# Nanobody variants against a Bradyrhizobium ferredoxin domain

How can a binder pair with a strand's backbone and cover nearby leucines while accommodating the charged side chains around them? This is the problem posed by a site on the target, a (2Fe-2S) ferredoxin domain-containing protein from Bradyrhizobium.

Target sequence: MALPSIVRPRRAAPVLVCRKCLKRSDDPKAFRKAIKHALRPEDDRGSGPREKPARIVMTSCFGLCPKRAVVVTGGVRAQRGEYVLVSDTQDIPGALALLRDDQNKSS

Starting nanobody: QVQLVESGGGLVQAGGSLRLSCAASRYLSDSYNVAWFRRAPGKEREFVAAINLRRGNTYYADSVKGRFTISRDHAKNTVSLQMNSLRPEDTAVYYCAIQDSDIIVIGASAFDYWGQGTRVTVSA

In silico complex, binder last:
Amino acid sequence: MALPSIVRPRRAAPVLVCRKCLKRSDDPKAFRKAIKHALRPEDDRGSGPREKPARIVMTSCFGLCPKRAVVVTGGVRAQRGEYVLVSDTQDIPGALALLRDDQNKSS
Amino acid sequence: QVQLVESGGGLVQAGGSLRLSCAASRYLSDSYNVAWFRRAPGKEREFVAAINLRRGNTYYADSVKGRFTISRDHAKNTVSLQMNSLRPEDTAVYYCAIQDSDIIVIGASAFDYWGQGTRVTVSA
């Protein structure tokens, strides 16, 4: 009988996006494209990050169904039950930074 | 650094209305998001509504959508929560909180300054 195991892939924690919120947004395709673009390593030639970029994972409703925003979470914020509300695609880089950075301490 | 004071709580019958106000000790610049949270007896704080002051966007928990309205009064430097069609399950202490962020993050730990709360009791 095999026991469950933990695997740690070399990939950044997933970005979780509410499917329903995204479908209701003005331009779901543009939104997904902007997230994918912003997830690309900024230095894709530099120090050669060991970690692959995060994947976008579409989820069911988080219980927050705003009409004019897409609900996004991930990383430490998901662990704390925190959700970023993205009203405009120009906010996507800032929203993704909030998923990685709000007091994620290396220790 | 910023003090928040809620007012407008009280006792109301089911189906009734109340209007809560959140006053700040300093001008609330457009860099703030303002939210209302509530805590029912024996439960954790839950999100109710939020407003982004710069853009005017508003957000609501599913449980209050269509019944509650958050709004800002620029002249009085206040944020209000109009609560209509109140139900006994809306009984809670209501808290106003602010967050200094361009992008709103929902979650009690994401808010920096909190009021002391105002009690709302909805009787059957």

Every structure and change in binding described here is predicted rather than measured. Numbering runs sequentially along each chain, without an antibody scheme, and replaced residues always belong to the binder. The starting nanobody is the first lead.

1. What does tyrosine do in place of Ile103, a CDR3 residue resting against the target's Asp91, Gly94, Ala95 and Leu98? Predicted binding is weaker. The mutant cannot be placed reliably, but the ring may be too bulky for this helix face.

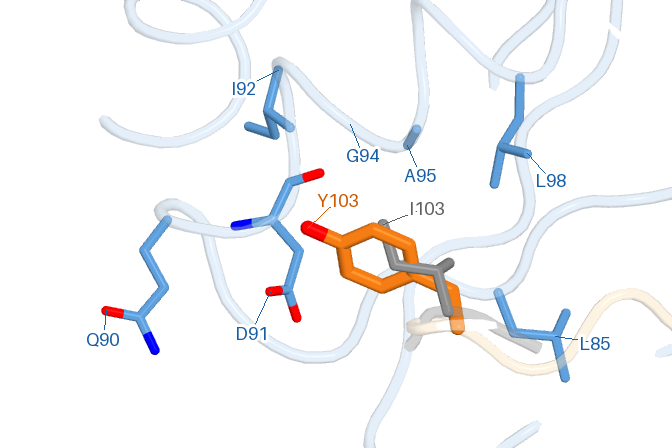
Tyrosine (orange) in place of Ile103 (gray), overlaid on the lead's pose, with target residues including Gly94 and Leu98 in blue. In every panel, a dashed line is a polar contact in that particular model; the description keeps to bonds found in a majority of the models.

2. Val105 lies against the target's Arg77 and Val84; how does leucine fare in its place? It comes out behind in the prediction. Its contacts are uncertain, though valine's shorter, strand-favoring side chain plausibly fits better.

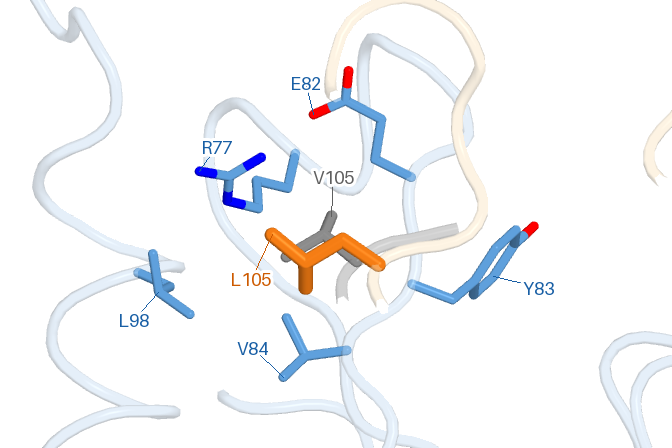
Leucine in place of Val105, overlaid on the lead's pose near target Arg77 and Val84.

3. In CDR2, Arg55 forms a salt bridge with target Asp91, while Tyr59 touches target Pro66, Ala69 and Leu85 and hydrogen-bonds to Ser87. What follows from tyrosine in place of Arg55 and phenylalanine in place of Tyr59? Predicted affinity falls, and no dependable pose emerges. Losing the charge, the hydroxyl or both could be responsible.

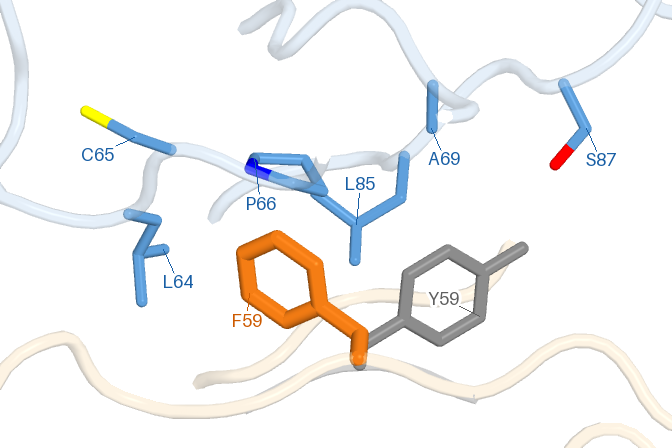
Phenylalanine in place of Tyr59, overlaid on the lead's pose near target Pro66, Leu85 and Ser87.

4. What about arginine in place of Ser109, which hydrogen-bonds to target Glu82? Predicted affinity rises, and this mutant becomes the current lead. The hydrogen bond is gone and the arginine sits near target Arg80, another positive charge, so the contacts do not explain the gain.

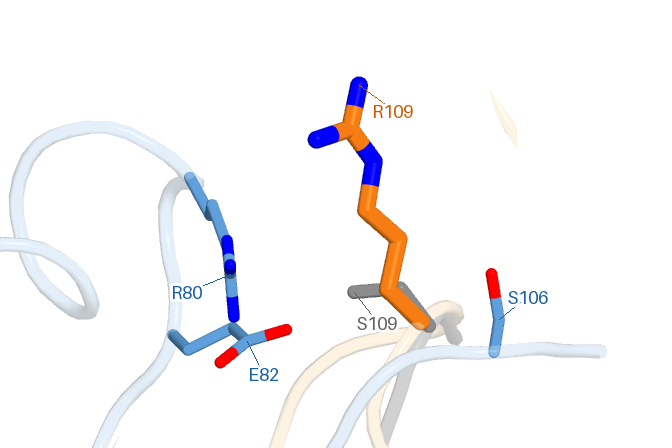
Arginine in place of Ser109, with target Arg80 and Glu82.

5. Ile104 meets target Leu85 through both packing and a hydrogen bond between backbones. How does tyrosine do in its place? The replacement is computed to be strongly unfavorable. The binding geometry is unresolved, but a large ring might disturb the backbone pairing.

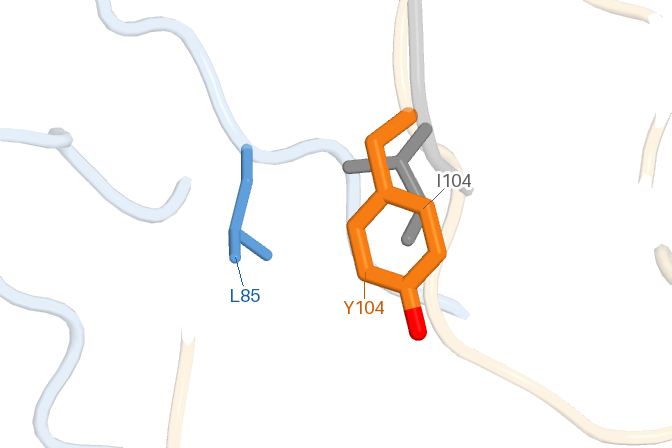
Tyrosine in place of Ile104, with target Leu85.

6. Can threonine serve in place of Ile103, against the target helix from Asp91 to Leu98? Predicted binding is much weaker, with no trustworthy pose. Threonine is branched like isoleucine but smaller and polar, which suggests that nonpolar coverage matters here.

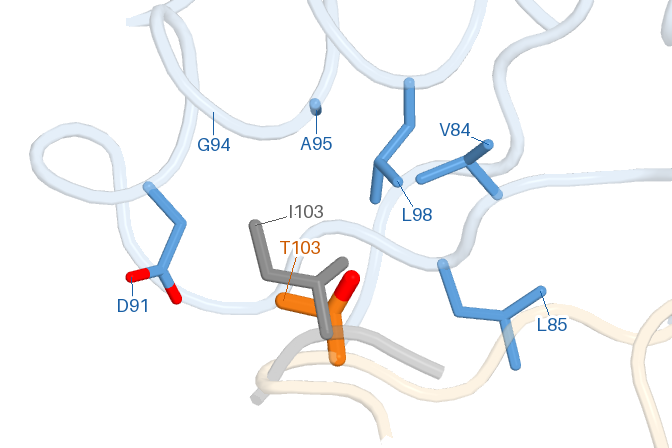
Threonine in place of Ile103, overlaid on the lead's pose near target Asp91, Ala95 and Leu98.

7. What happens with phenylalanine in place of Ile104, beside target Leu85? This mutant comes out far behind in the prediction and cannot be positioned with confidence. Since both aromatics fare badly, ring size or shape is a likelier cause than tyrosine's hydroxyl.

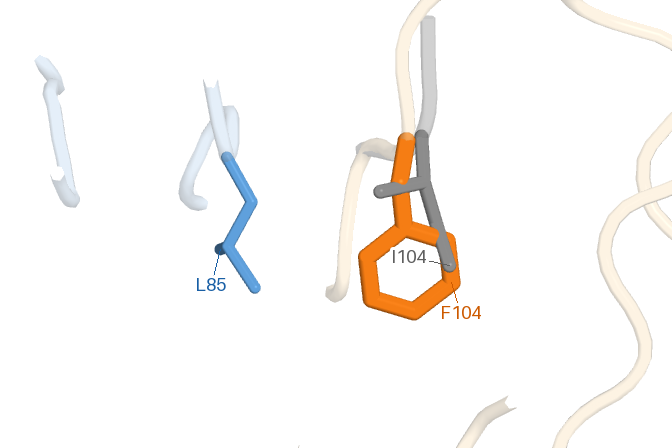
Phenylalanine in place of Ile104, with target Leu85.

8. Ser101 makes no lasting contact with the target; does arginine in its place matter? Predicted binding is stronger, and Arg101 joins Arg109 in the current lead. It leans on target Lys105, while binder Val105 gains contact with target Glu82. The added packing may outweigh the like charges now close together: Arg101 near target Arg77 and Lys105, and binder Asp102 near target Asp91.

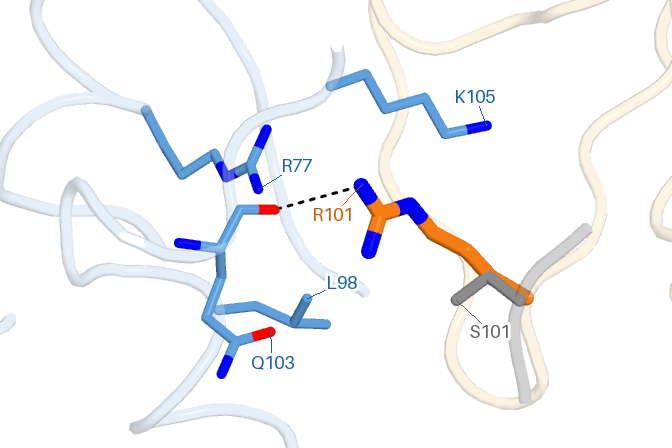
Arginine in place of Ser101, with target Arg77, Leu98 and Lys105.

9. Gly107 grazes target Glu82, and Asp112 forms a salt bridge with target Lys105. What comes of tyrosine in place of Gly107 with leucine in place of Asp112? Predicted affinity falls sharply, and the pose is uncertain. Crowding at the glycine position or loss of the salt bridge could contribute.

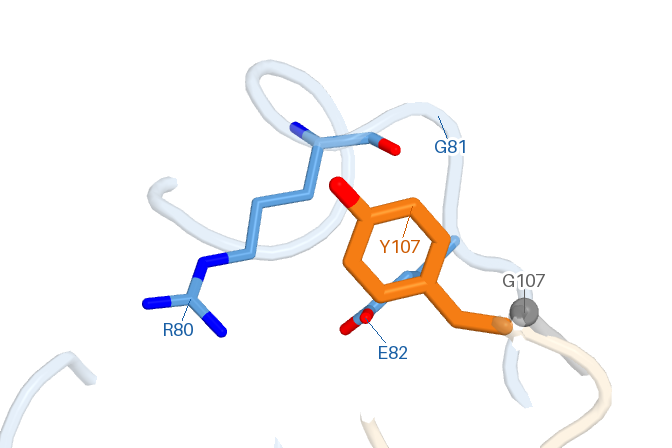
Tyrosine in place of Gly107, overlaid on the lead's pose near target Arg80, Gly81 and Glu82.

10. How does tryptophan fare in place of Arg101, which touches target Lys105 and lies near target Arg77? Predicted affinity is much lower. No reliable contacts can be assigned, but a rigid double ring may not fit where a flexible arginine does.

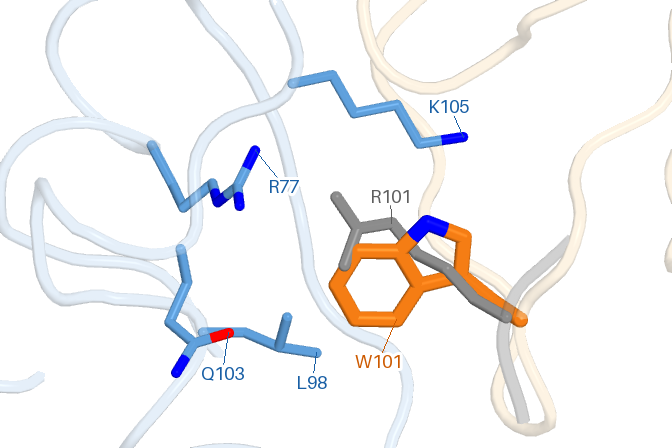
Tryptophan in place of Arg101, overlaid on the lead's pose near target Arg77 and Lys105.

11. What about leucine in place of Ile104, the partner of target Leu85, together with asparagine in place of Asp112, the salt-bridge partner of target Lys105? The pair is computed to be favorable, and both enter the current lead. Leu104 keeps the packing and backbone bond, while Asn112 only brushes target Asn104, Lys105 and Ser106. Binder Lys65 gains a hydrogen bond to the backbone of target Cys65, and Arg101 shifts from target Lys105 to Leu98. Binder Asn57 and Val105 lose their contacts with target Ser87 and Glu82, respectively. The interface seems to resettle, and neither replacement can be credited alone.

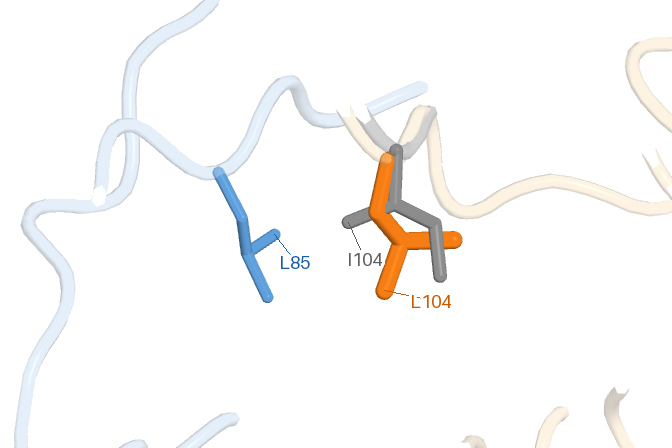
Leucine in place of Ile104, with target Leu85.

12. Arg109 now rests against target Arg80 and makes a backbone hydrogen bond to target Asn104. What if serine returns in its place? Predicted affinity is essentially unchanged, and the current lead keeps arginine. Serine retains the backbone bond and regains its bond to target Glu82. Arginine's earlier advantage may depend on the surrounding sequence.

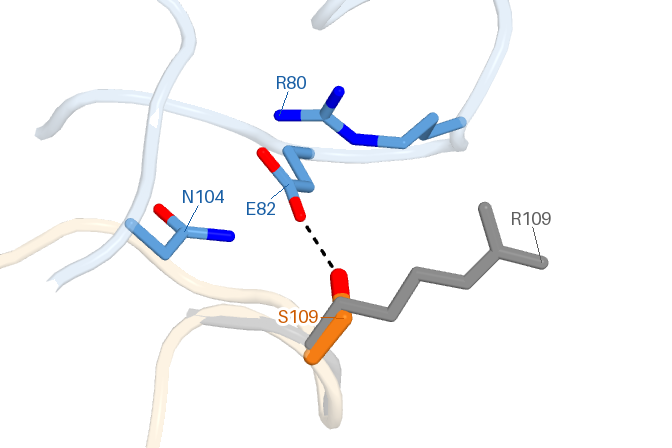
Serine in place of Arg109, with target Arg80, Glu82 and Asn104.

13. Asp100 has no consistent partner on the target; what does tyrosine do in its place? Predicted binding is far weaker, with no clear pose. Contacts offer no explanation, though the ring might distort CDR3.

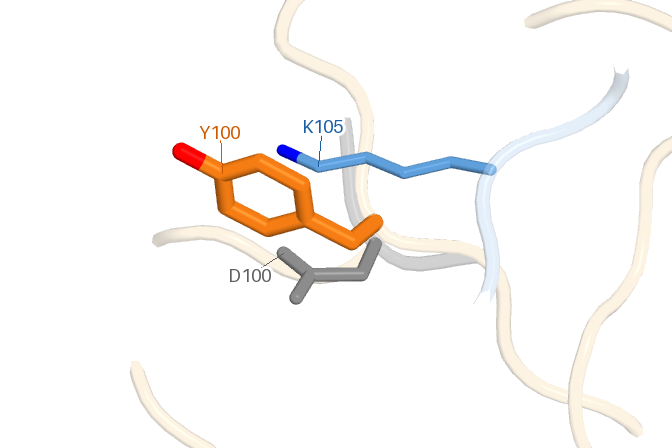
Tyrosine in place of Asp100, overlaid on the lead's pose near target Lys105.

14. And lysine in place of the same unengaged Asp100? The prediction is about level, so aspartate stays. Lysine finds no steady partner either, and tolerance of the reversed charge suggests that tyrosine's cost comes from its ring.

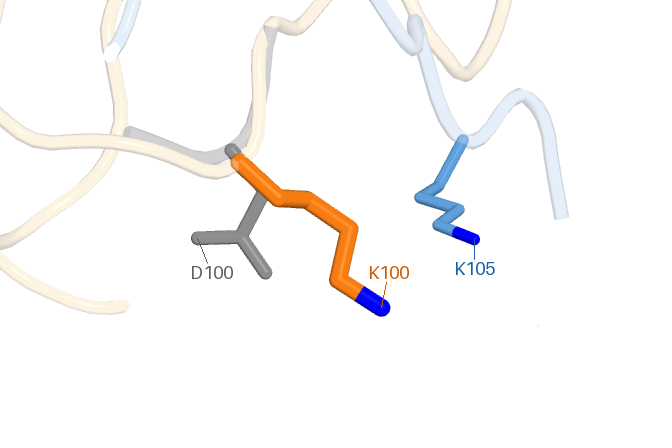
Lysine in place of Asp100, with target Lys105.

15. Val105 touches target Arg77 and Val84, while Ile106 contacts target Leu64 and Leu85 and pairs with the backbone of Tyr83. What results from isoleucine in place of Val105 and phenylalanine in place of Ile106? The mutant comes out far behind in the prediction. Phe106 keeps those contacts and adds packing against target Tyr83, but Ile105 trades valine's partners for target Leu98. Extra bulk at either position may shift the loop.

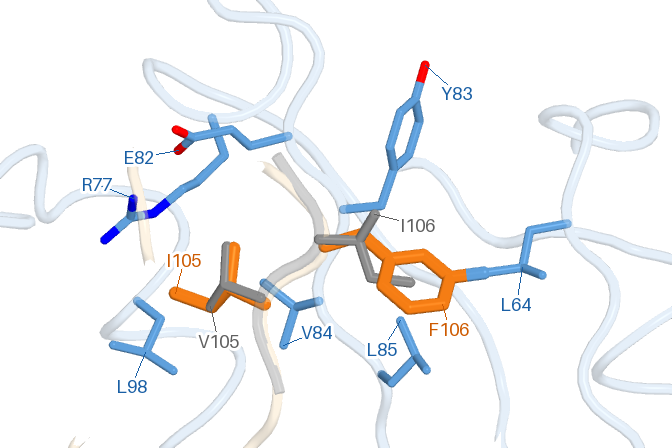
Isoleucine in place of Val105 and phenylalanine in place of Ile106, with target Leu64, Tyr83, Val84 and Leu98.

16. Ile106 spans target Leu64 and Leu85, and Ala110 lightly meets target Glu82 and Asn104. How do leucine in place of Ile106 and phenylalanine in place of Ala110 fare? Together they are computed to be highly unfavorable, and the arrangement is left in doubt. Altered branching or a crowded ring could be at fault.

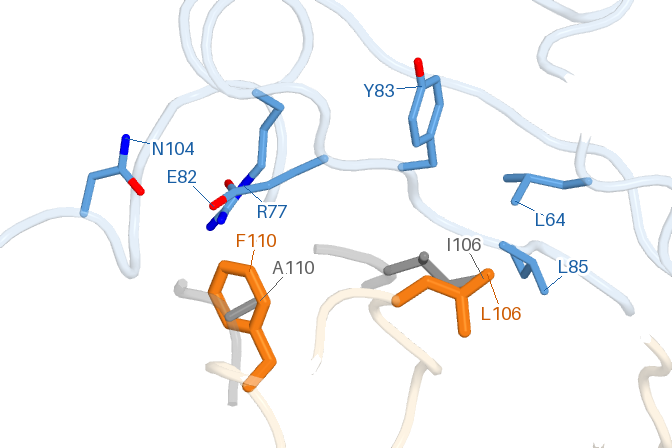
Leucine in place of Ile106 and phenylalanine in place of Ala110, with target Leu64, Glu82, Leu85 and Asn104.

17. Leu104 holds target Leu85 by backbone and side chain; what does glycine do in its place? Predicted affinity falls steeply. No pose is convincing, but glycine presumably gives up the packing and loosens the loop.

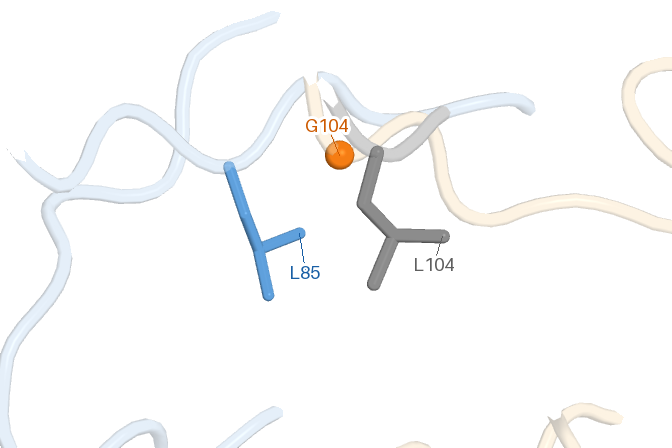
Glycine in place of Leu104, with target Leu85.

18. What if glycine in place of Leu104, beside target Leu85, comes with histidine in place of Asn112, which skims target Asn104, Lys105 and Ser106? Predicted binding is much weaker than the current lead's. His112 lies against target Lys105, and Gly104 keeps the backbone bond without the packing. Several hydrogen bonds rearrange elsewhere, and binder Ile106 loses target Leu64. Backbone pairing alone appears insufficient at position 104.

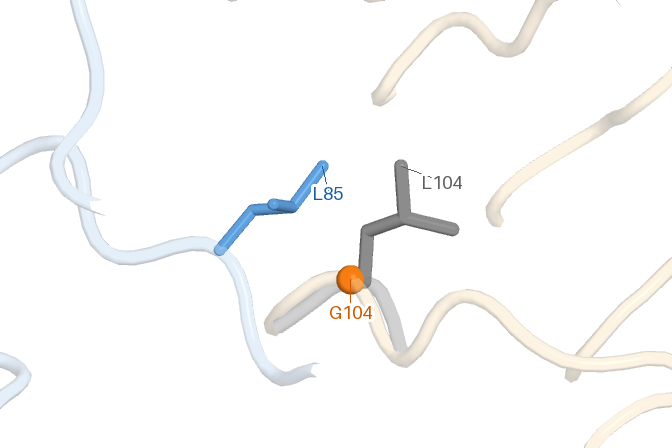
Glycine in place of Leu104 in the double mutant, with target Leu85.

19. In the current lead, Ile103 touches target Asp91, Gly94 and Leu98. How does tyrosine fare in its place in this setting? Predicted affinity is far lower, and the contacts are indeterminate. With threonine also disfavored, the helix seems to prefer a medium-sized nonpolar partner.

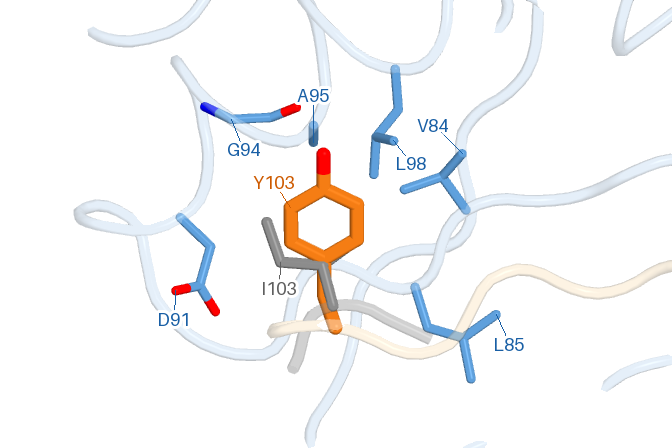
Tyrosine in place of Ile103, overlaid on the lead's pose near target Asp91, Gly94 and Leu98.

The best design overall is mutant 11, with arginine in place of both Ser101 and Ser109, leucine in place of Ile104 and asparagine in place of Asp112. Its predicted binding is much stronger than the starting nanobody's, and its interface is modelled with confidence.

Final sequence: QVQLVESGGGLVQAGGSLRLSCAASRYLSDSYNVAWFRRAPGKEREFVAAINLRRGNTYYADSVKGRFTISRDHAKNTVSLQMNSLRPEDTAVYYCAIQDRDILVIGARAFNYWGQGTRVTVSA

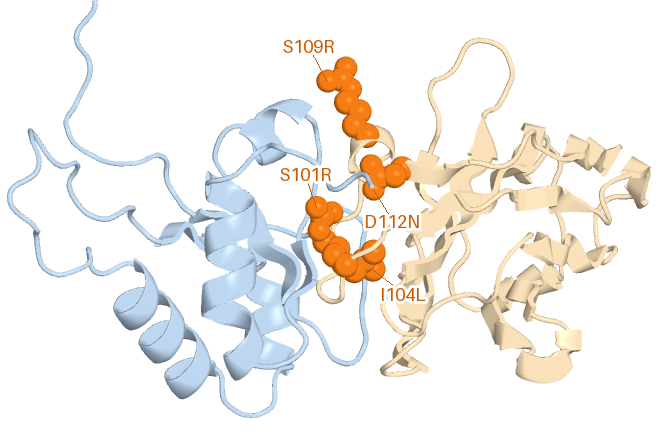
The final complex, with the target pale blue, the binder pale orange and side chains that differ from the start as orange spheres.

What, then, does this target want? The predictions favor an aliphatic run at binder positions 103 to 106. Ile103 covers the target helix, Val105 meets target Arg77 and Val84, and Leu104 and Ile106 pair with the target strand while packing against Leu85. Around this core, binder Phe47 and Tyr59 add aromatic contacts, Asp62 and Lys65 engage the target's Gly63 to Cys65 loop, and Arg55 pairs with target Asp91, although none of these is varied alone.

At the edge, the predictions favor arginine at binder position 101 despite nearby positive charge, and they accept arginine or serine at 109 and aspartate or lysine at 100. They argue against aromatic rings at 100, 101, 103 and 104, a small polar residue at 103, glycine at 104 and a longer side chain at 105.